# Designing a minibinder for an acyl carrier protein

The target is an acyl carrier protein from Bacteroidota, one of a family of small proteins that carry growing fatty acid chains between enzymes. The site is a mostly helical surface, with a strip of nonpolar side chains and serines flanked by acidic residues.

Target sequence: MKEELLYKIAEILEEDEITIEDELNGFDEWDSLTGLSIIALVDSEYNKTLSNEQIKQFVTVGDLVAFILE

Starting binder, 84 residues: IERQIRELQGRIRAAIPGFSDPRHREILSALLDDFAETVRQVRRRGAGSPGAELRRQLEYAVRRHERALASMVPRFTAKAIRNQ

The predicted pose of the binder on its target:
Amino acid sequence: MKEELLYKIAEILEEDEITIEDELNGFDEWDSLTGLSIIALVDSEYNKTLSNEQIKQFVTVGDLVAFILE
Amino acid sequence: IERQIRELQGRIRAAIPGFSDPRHREILSALLDDFAETVRQVRRRGAGSPGAELRRQLEYAVRRHERALASMVPRFTAKAIRNQ
Repeated sequence: MKEELLYKIAEILEEDEITIEDELNGFDEWDSLTGLSIIALVDSEYNKTLSNEQIKQFVTVGDLVAFILE
Repeated sequence: IERQIRELQGRIRAAIPGFSDPRHREILSALLDDFAETVRQVRRRGAGSPGAELRRQLEYAVRRHERALASMVPRFTAKAIRNQ
């Protein structure tokens, strides 16, 4: 589950591999579009509502993963 | 390139009424708005640039937004079927 989620996030960011320690703002592709893609993923596959404001508050990949899996 | 932009905008816009879930419609509408804004920003920044560079940046924007749409629609469709 955690590994599957990391794979999907990496796919959205167009990265081969990511870690929970990686800072989101460090990815070239971290922008409004990838934020929308993550919101869609979380809604459909994790049945949670993630807001654009919540996304802006996350610092690391781990922050995002912890929210999604809680 | 201009045809590709119009076609993608049309595809996103056409997808919205296919979903009754207002959250899915809202996300797709935001995608359409994001694409329009991205195209505007690329054109603004590309003023005075060689036409080949502007075209390349617009094609990149199209590719990214098309990929996002192609991911979202099946996800939303599958969720809508589960909720029937």

The binder's second and third helices lie against the target's Leu33, Leu36, Ile39 and Ala40. Toward one end of this strip the target presents Glu14, Glu29 and Asp31, and toward the other Asp43 and Glu45.

Nothing here is measured: the structures are computed, and each change's effect is inferred from how a model rates the interface. Each mutant is made from the template, the best design so far, and compared with it.

## The nonpolar strip and its acidic borders

What happens with Ala30Pro + Asp34Ser + Met72Ile? On binder helix 2, Ala30 rests against target Leu36 and Asp34 hydrogen-bonds to target Ser32. On helix 3, Met72 covers target Leu36 and Ala40.

The mutant scores below the template and is dropped. Pro30 and Ile72 keep the old contacts, and Ile72 adds target Ser37, but Ser34 loses the hydrogen bond. Proline may strain helix 2, though the three effects cannot be separated.

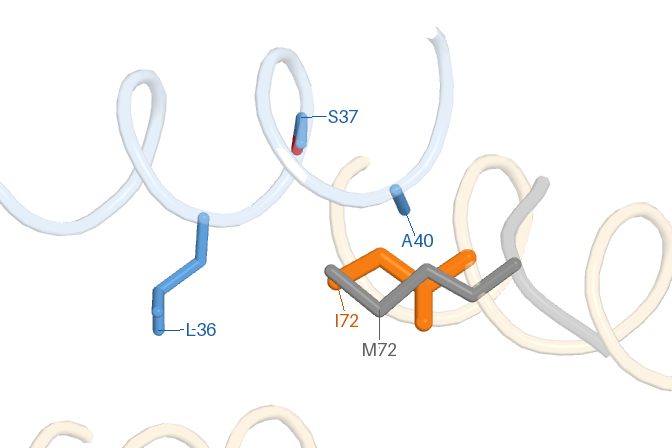
Met72Ile beside target Leu36, Ser37 and Ala40, with the old side chain gray, the new one orange and target residues blue. In every panel, a dashed line is a polar contact in that particular model; the text follows the consensus of the predictions, so the two can differ.

Does Val73Ile matter, at a position on binder helix 3 with no lasting contact to the target?

It scores about level with the template, which stays. Isoleucine finds no partner either, so its extra carbon probably has little bearing on the interface.

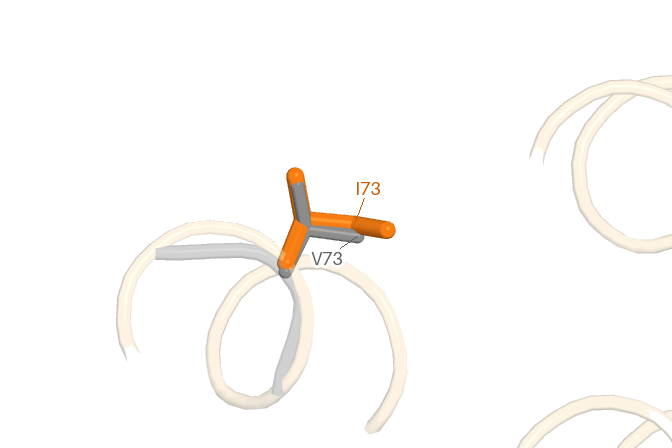
Val73Ile, with no target residue near enough to draw.

How about Arg64Asp + Phe76Trp, both on helix 3? Binder Arg64 forms salt bridges with target Glu29 and Asp31, hydrogen-bonds to the Glu29 backbone and leans on Leu33. Binder Phe76 covers target Ala40.

This pair scores below the template. Trp76 touches target Ala40 and Ser44, but Asp64 loses the arginine's contacts and puts a negative charge near target Glu14. Nearby hydrogen bonds from binder Tyr60 and Arg67 also disappear. Charge reversal in such acidic surroundings is the likelier cause.

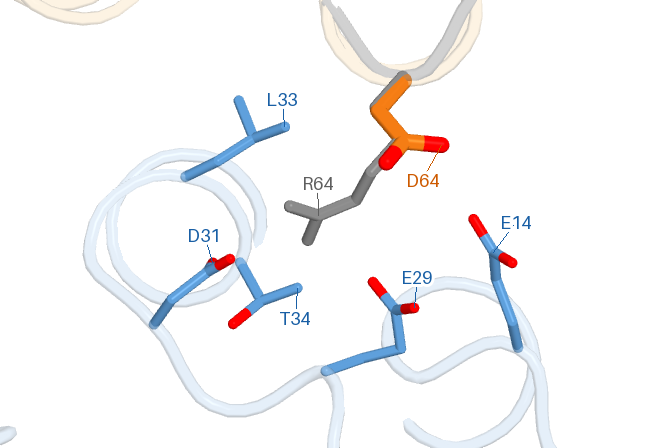
Arg64Asp among target Glu14, Glu29, Asp31 and Leu33.

What would you expect from Tyr60Phe + His65Tyr + Phe76Met? Along binder helix 3, Tyr60 hydrogen-bonds to target Glu29, His65 lies against target Leu33, and Phe76 against target Ala40.

The mutant scores about even with the template and is not kept. Phe60, lacking the hydroxyl, lets go of Glu29, Tyr65 still meets Leu33, and Met76 only grazes target Ser44. New packing by binder Leu31 and Met72 may offset the losses, or the lost contacts may be worth little.

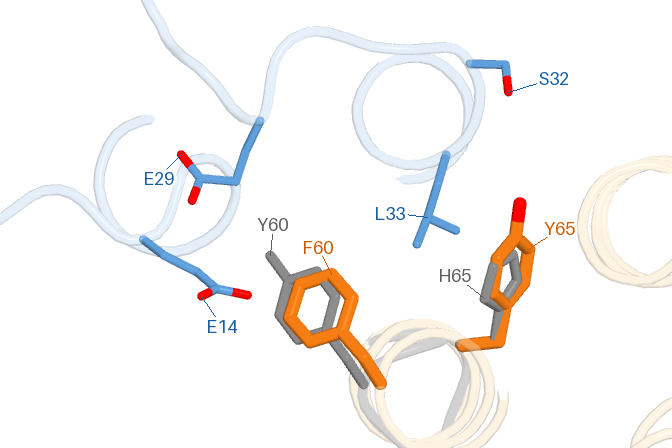
His65Tyr and Tyr60Phe near target Glu14, Glu29, Ser32 and Leu33.

Where does Arg64Glu + Ala68Pro + Phe76Leu land? Binder Arg64 pairs with target Glu29 and Asp31, Ala68 sits a helical turn away against target Leu33, and Phe76 meets target Ala40.

It scores below the template. Leu76 retains Ala40, but Glu64 faces the like charge of Glu29, and Pro68 only brushes the target. Both repulsion and a proline-distorted helix are plausible explanations.

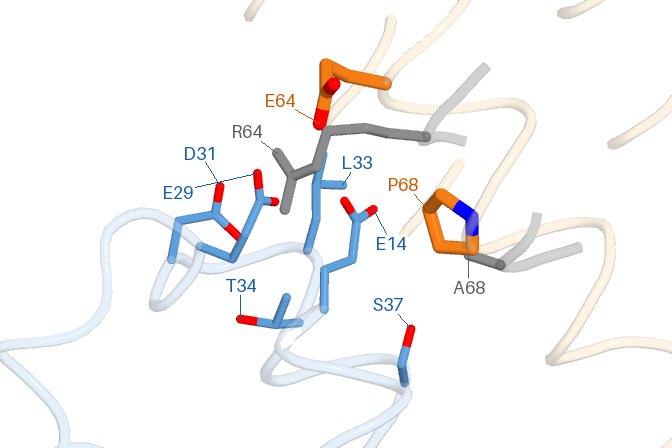
Arg64Glu and Ala68Pro with target Glu29, Asp31, Leu33 and Ser37.

## The end of helix 3 and the face of helix 2

What does Lys79Ala do? Late in binder helix 3, the lysine forms a salt bridge with target Asp43, hydrogen-bonds to that residue's backbone and to Asn47, and lies along Asp43 and Ser44.

The two designs score about the same, so the template stands. Ala79 keeps only the contact with target Ser44, which binder Phe76 now also reaches. Polar contacts at an interface's edge compete with water, which may explain why such a well-connected lysine is dispensable.

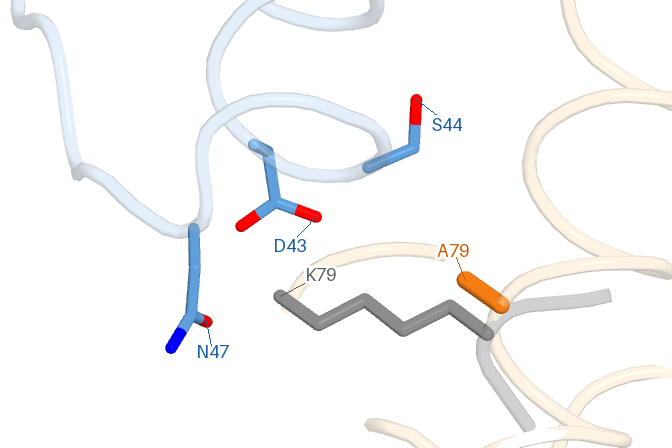
Lys79Ala beside target Asp43, Ser44 and Asn47.

And Ile27Ala + Met72Phe, which shrinks one side chain and enlarges another? Ile27, on binder helix 2, nestles against target Ile39 and Ala40, while binder Met72 covers target Leu36 and Ala40.

The combination scores below the template. Phe72 keeps the methionine's partners and adds target Ser37, but Ala27 no longer reaches the target. Lost nonpolar packing at position 27 is a reasonable suspect, although the ring at 72 could contribute.

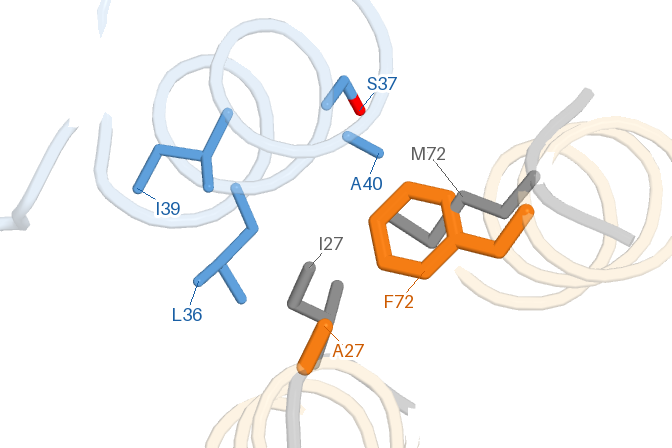
Met72Phe and Ile27Ala with target Leu36, Ser37, Ile39 and Ala40.

How does Asp34Leu + Arg82Lys fare? Binder Asp34 hydrogen-bonds to target Ser32, and Arg82, at the end of helix 3, to the backbone of target Ser44.

It scores on a par with the template and is set aside. Lys82 has no stable contact, while Leu34 settles against target Ser32 and Leu33, and binder Ile27 and Leu31 pick up target Leu36. Added packing may compensate for the missing hydrogen bonds.

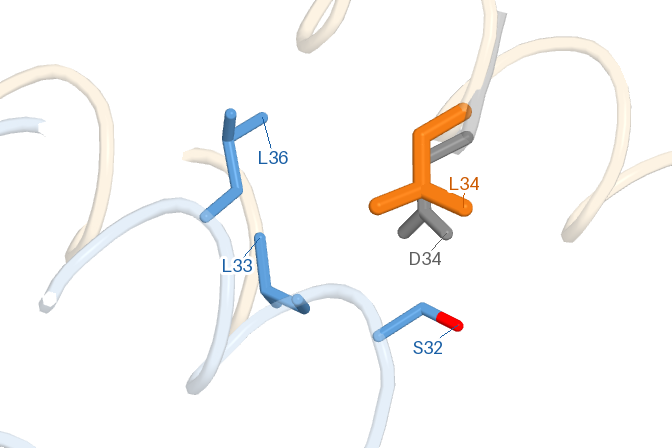
Asp34Leu beside target Ser32, Leu33 and Leu36.

What follows from Ile27Ala + Phe76Arg? Both original binder residues touch target Ala40, from different helices, and Ile27 also touches target Ile39.

This mutant scores far below the template. The binder cannot be placed reliably on the target, so there are no new contacts to interpret. Removing nonpolar bulk while bringing a charge to the same patch may undermine the interface, but neither change is tested alone.

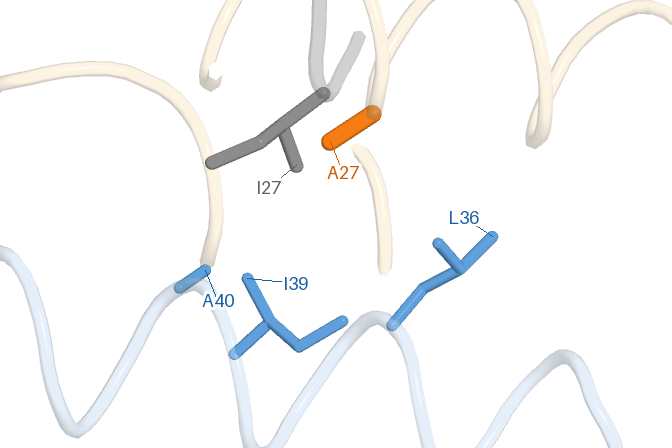
Ile27Ala with target Leu36, Ile39 and Ala40.

## The binder's charges and the middle of helix 3

Is there any effect from Ala14Arg + Arg44Glu? These binder positions, on helices 1 and 2 respectively, make no consistent contact with the target.

The mutant scores roughly level, leaving the template in place. Neither new side chain engages the target, so these charges are probably too remote to matter much.

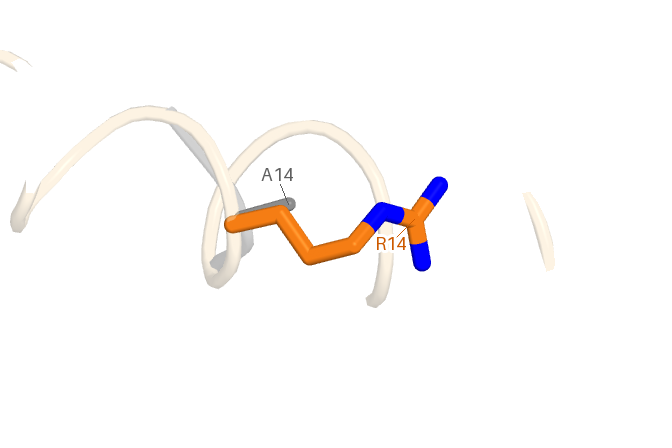
Ala14Arg, with no target residue close enough to show.

What about Arg64Tyr alone? An aromatic side chain replaces the binder arginine that bridges target Glu29 and Asp31 and rests on Leu33.

Tyrosine scores below the template. It keeps Leu33 and hydrogen-bonds to Asp31, but the salt bridges go, as do the hydrogen bonds from binder Tyr60 and Arg67. Since even a neutral replacement costs something, the arginine's positive charge and hydrogen bonding probably help in their own right.

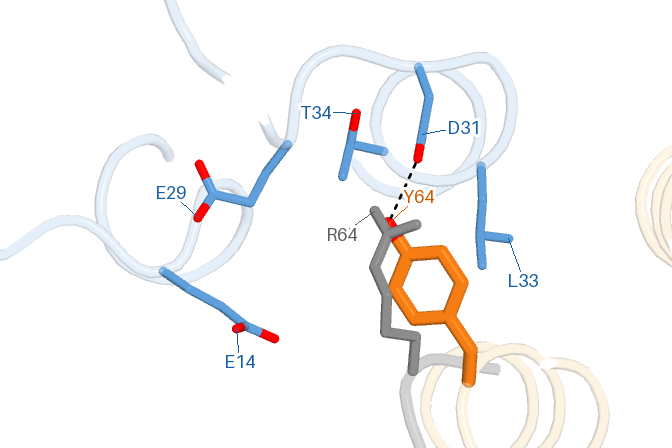
Arg64Tyr among target Glu14, Glu29, Asp31 and Leu33.

Where would you place Ser71Tyr + Arg75Leu? On binder helix 3, Ser71 has no regular partner, while Arg75 lies on target Leu41 and forms a salt bridge with Glu45.

The pair scores above the template and takes its place. Tyr71 reaches target Ile12 and Ser37, and Leu75 fits against target Ala40, Ser44 and Glu45, although binder Ile27 and Met72 slip off Ala40. Broader packing seems to outweigh the salt bridge, but either change could be responsible.

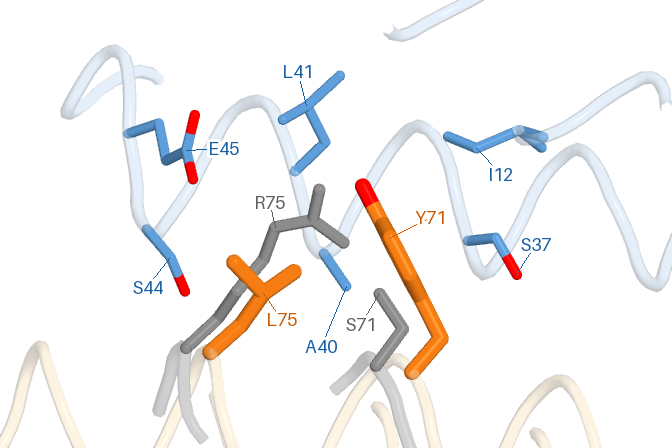
Arg75Leu and Ser71Tyr with target Ile12, Ser37, Ala40, Leu41, Ser44 and Glu45.

What if Leu75Tyr comes next? The binder's new leucine touches target Ala40, Ser44 and Glu45.

The mutant scores below the new template, so leucine stays. Tyr75 retains Ser44 and Glu45 but trades Ala40 for target Leu41, while binder Met72 regains Ala40. The contacts do not clearly explain the drop; perhaps the large, rigid ring fits less comfortably.

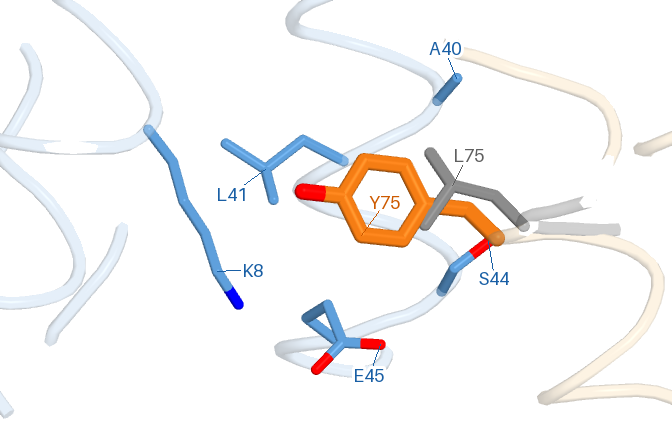
Leu75Tyr beside target Ala40, Leu41, Ser44 and Glu45.

## The polar rim

How does the interface respond to His24Arg? Early in binder helix 2, the histidine hydrogen-bonds to target Asp43.

Arginine scores below the template, even though it forms a salt bridge with Asp43 and binder Ile27 recovers target Ala40. These contacts do not account for the result. Confining a long, charged side chain here may cost more than the bridge returns.

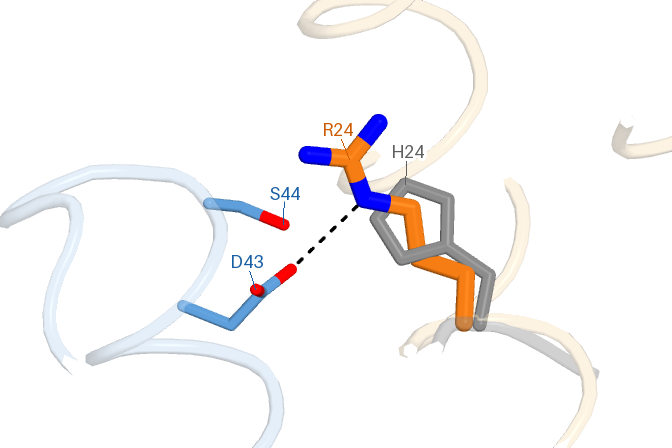
His24Arg next to target Asp43 and Ser44.

What comes of Asp34Asn + Tyr60Arg + Phe76Met? Binder Asp34 and Tyr60 hydrogen-bond to target Ser32 and Glu29 respectively, and Phe76 covers target Ala40.

Together they score above the template, and all three are carried forward. Asn34 keeps the Ser32 bond, Arg60 forms a salt bridge with Glu29, Met76 skims target Ser44, and binder Leu75 gains target Leu41. Removing a negative charge and adding a positive one plausibly suits this acidic end of the site, though no change is isolated.

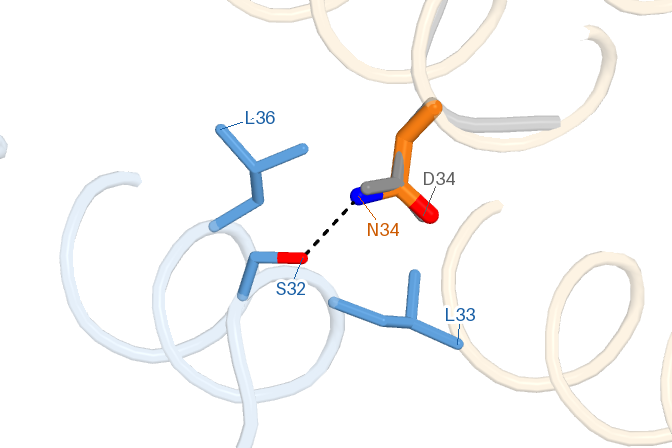
Asp34Asn beside target Ser32, Leu33 and Leu36.

How will Arg64Gln + Arg67Val compare? Binder Arg64 bridges target Glu29 and Asp31. A turn along helix 3, Arg67 lies against target Glu14, pairs with its charge and hydrogen-bonds to the backbone of target Glu11.

The mutant scores below the template. Gln64 makes only glancing contact with target Glu29 and Leu33, and Val67 has no steady partner. The lost salt bridges are the likely reason, in keeping with the other replacements at 64.

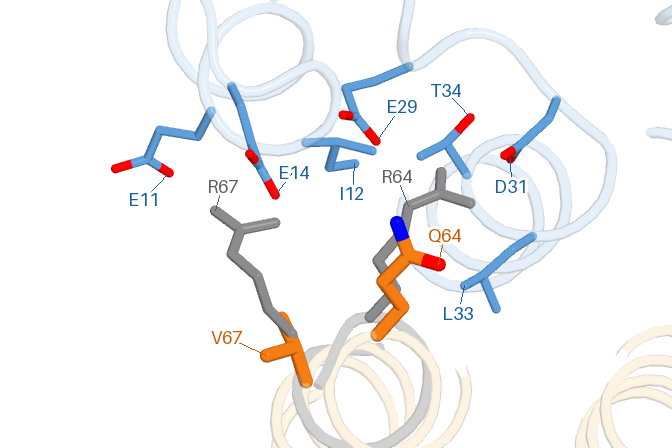
Arg64Gln and Arg67Val with target Glu11, Glu14, Glu29, Asp31 and Leu33.

And Arg67Lys + Ala68Trp? Binder Arg67 engages target Glu11 and Glu14, while its small neighbor Ala68 sits against target Leu33.

This one scores below the template. Lys67 keeps the Glu14 salt bridge but loses the Glu11 bond. Trp68 spreads over target Leu33, Leu36, Ser37 and Ala40 and hydrogen-bonds to Ser37, while binder Tyr71 leaves target Ile12 and Ser37, and Met72 leaves target Leu36. The tryptophan may be displacing useful neighbors, though the lysine could share the blame.

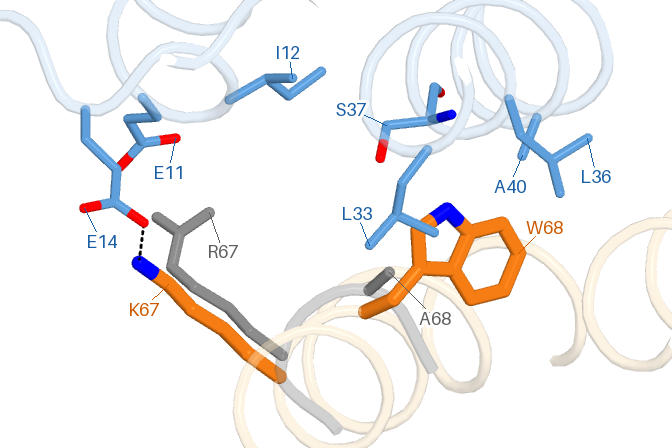
Ala68Trp and Arg67Lys with target Glu11, Glu14, Leu33, Leu36, Ser37 and Ala40.

What happens with His24Ser, which shortens the binder side chain that hydrogen-bonds to target Asp43?

The mutant scores above the template and replaces it. Ser24 has no persistent target contact. Binder Arg82 gains a hydrogen bond to target Ser44, but Lys79 loses those to target Asp43 and Asn47, and binder Asp21 approaches the like charge of Asp43. The contacts leave the gain unexplained. With serine ahead of histidine, and histidine earlier ahead of arginine, a small residue here may let the helices settle more easily.

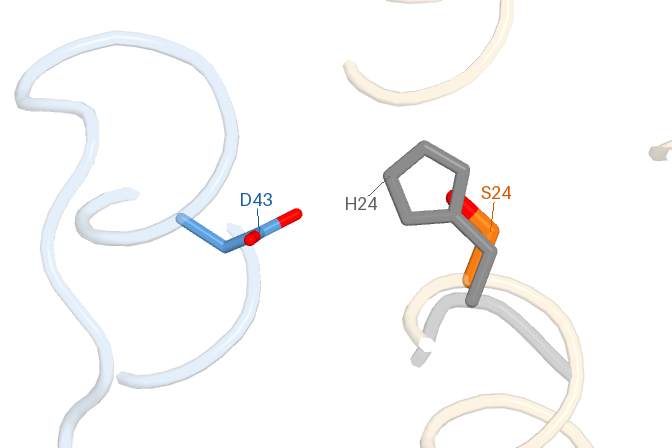
His24Ser next to target Asp43.

## The whole interface

The best design carries His24Ser + Asp34Asn + Tyr60Arg + Ser71Tyr + Arg75Leu + Phe76Met. It scores far above the starting binder, and its interface is predicted with confidence.

Final binder sequence: IERQIRELQGRIRAAIPGFSDPRSREILSALLDNFAETVRQVRRRGAGSPGAELRRQLERAVRRHERALAYMVPLMTAKAIRNQ

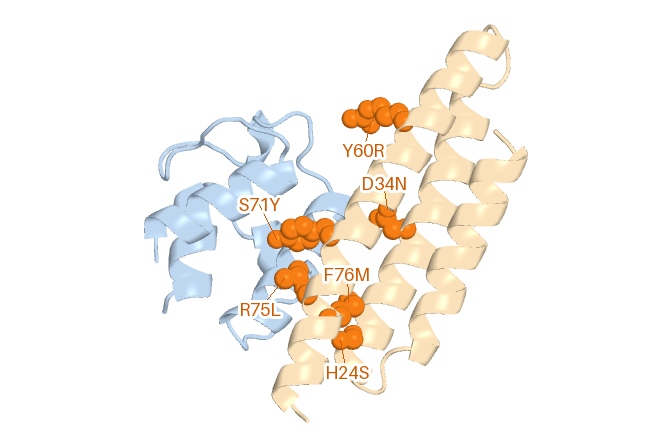
The final complex, with the target pale blue, the binder pale orange and side chains that differ from the start as orange spheres.

So what does this target want? The predictions favor nonpolar cover for its central strip: binder Ile27 on target Ile39 and Ala40, Met72 on target Leu36 and Ala40, and alanines at binder positions 30 and 68. Tyr71 and Leu75, introduced together, spread that cover from target Ile12 to Glu45, and leucine is preferred to tyrosine at 75.

Facing target Glu14, Glu29 and Asp31, the predictions favor arginines at binder positions 60, 64 and 67, with a neutral Asn34 nearby. The evidence is clearest for Arg64. Positive charge seems less useful around target Asp43, where binder Lys79 is dispensable and position 24 does best with a small serine.

The changes to avoid are replacing Arg64 with an acidic or neutral residue and putting arginine at 24. Mutants with several changes also caution against proline within the contact helices, tryptophan at 68, and trimming Ile27, above all together with arginine at 76.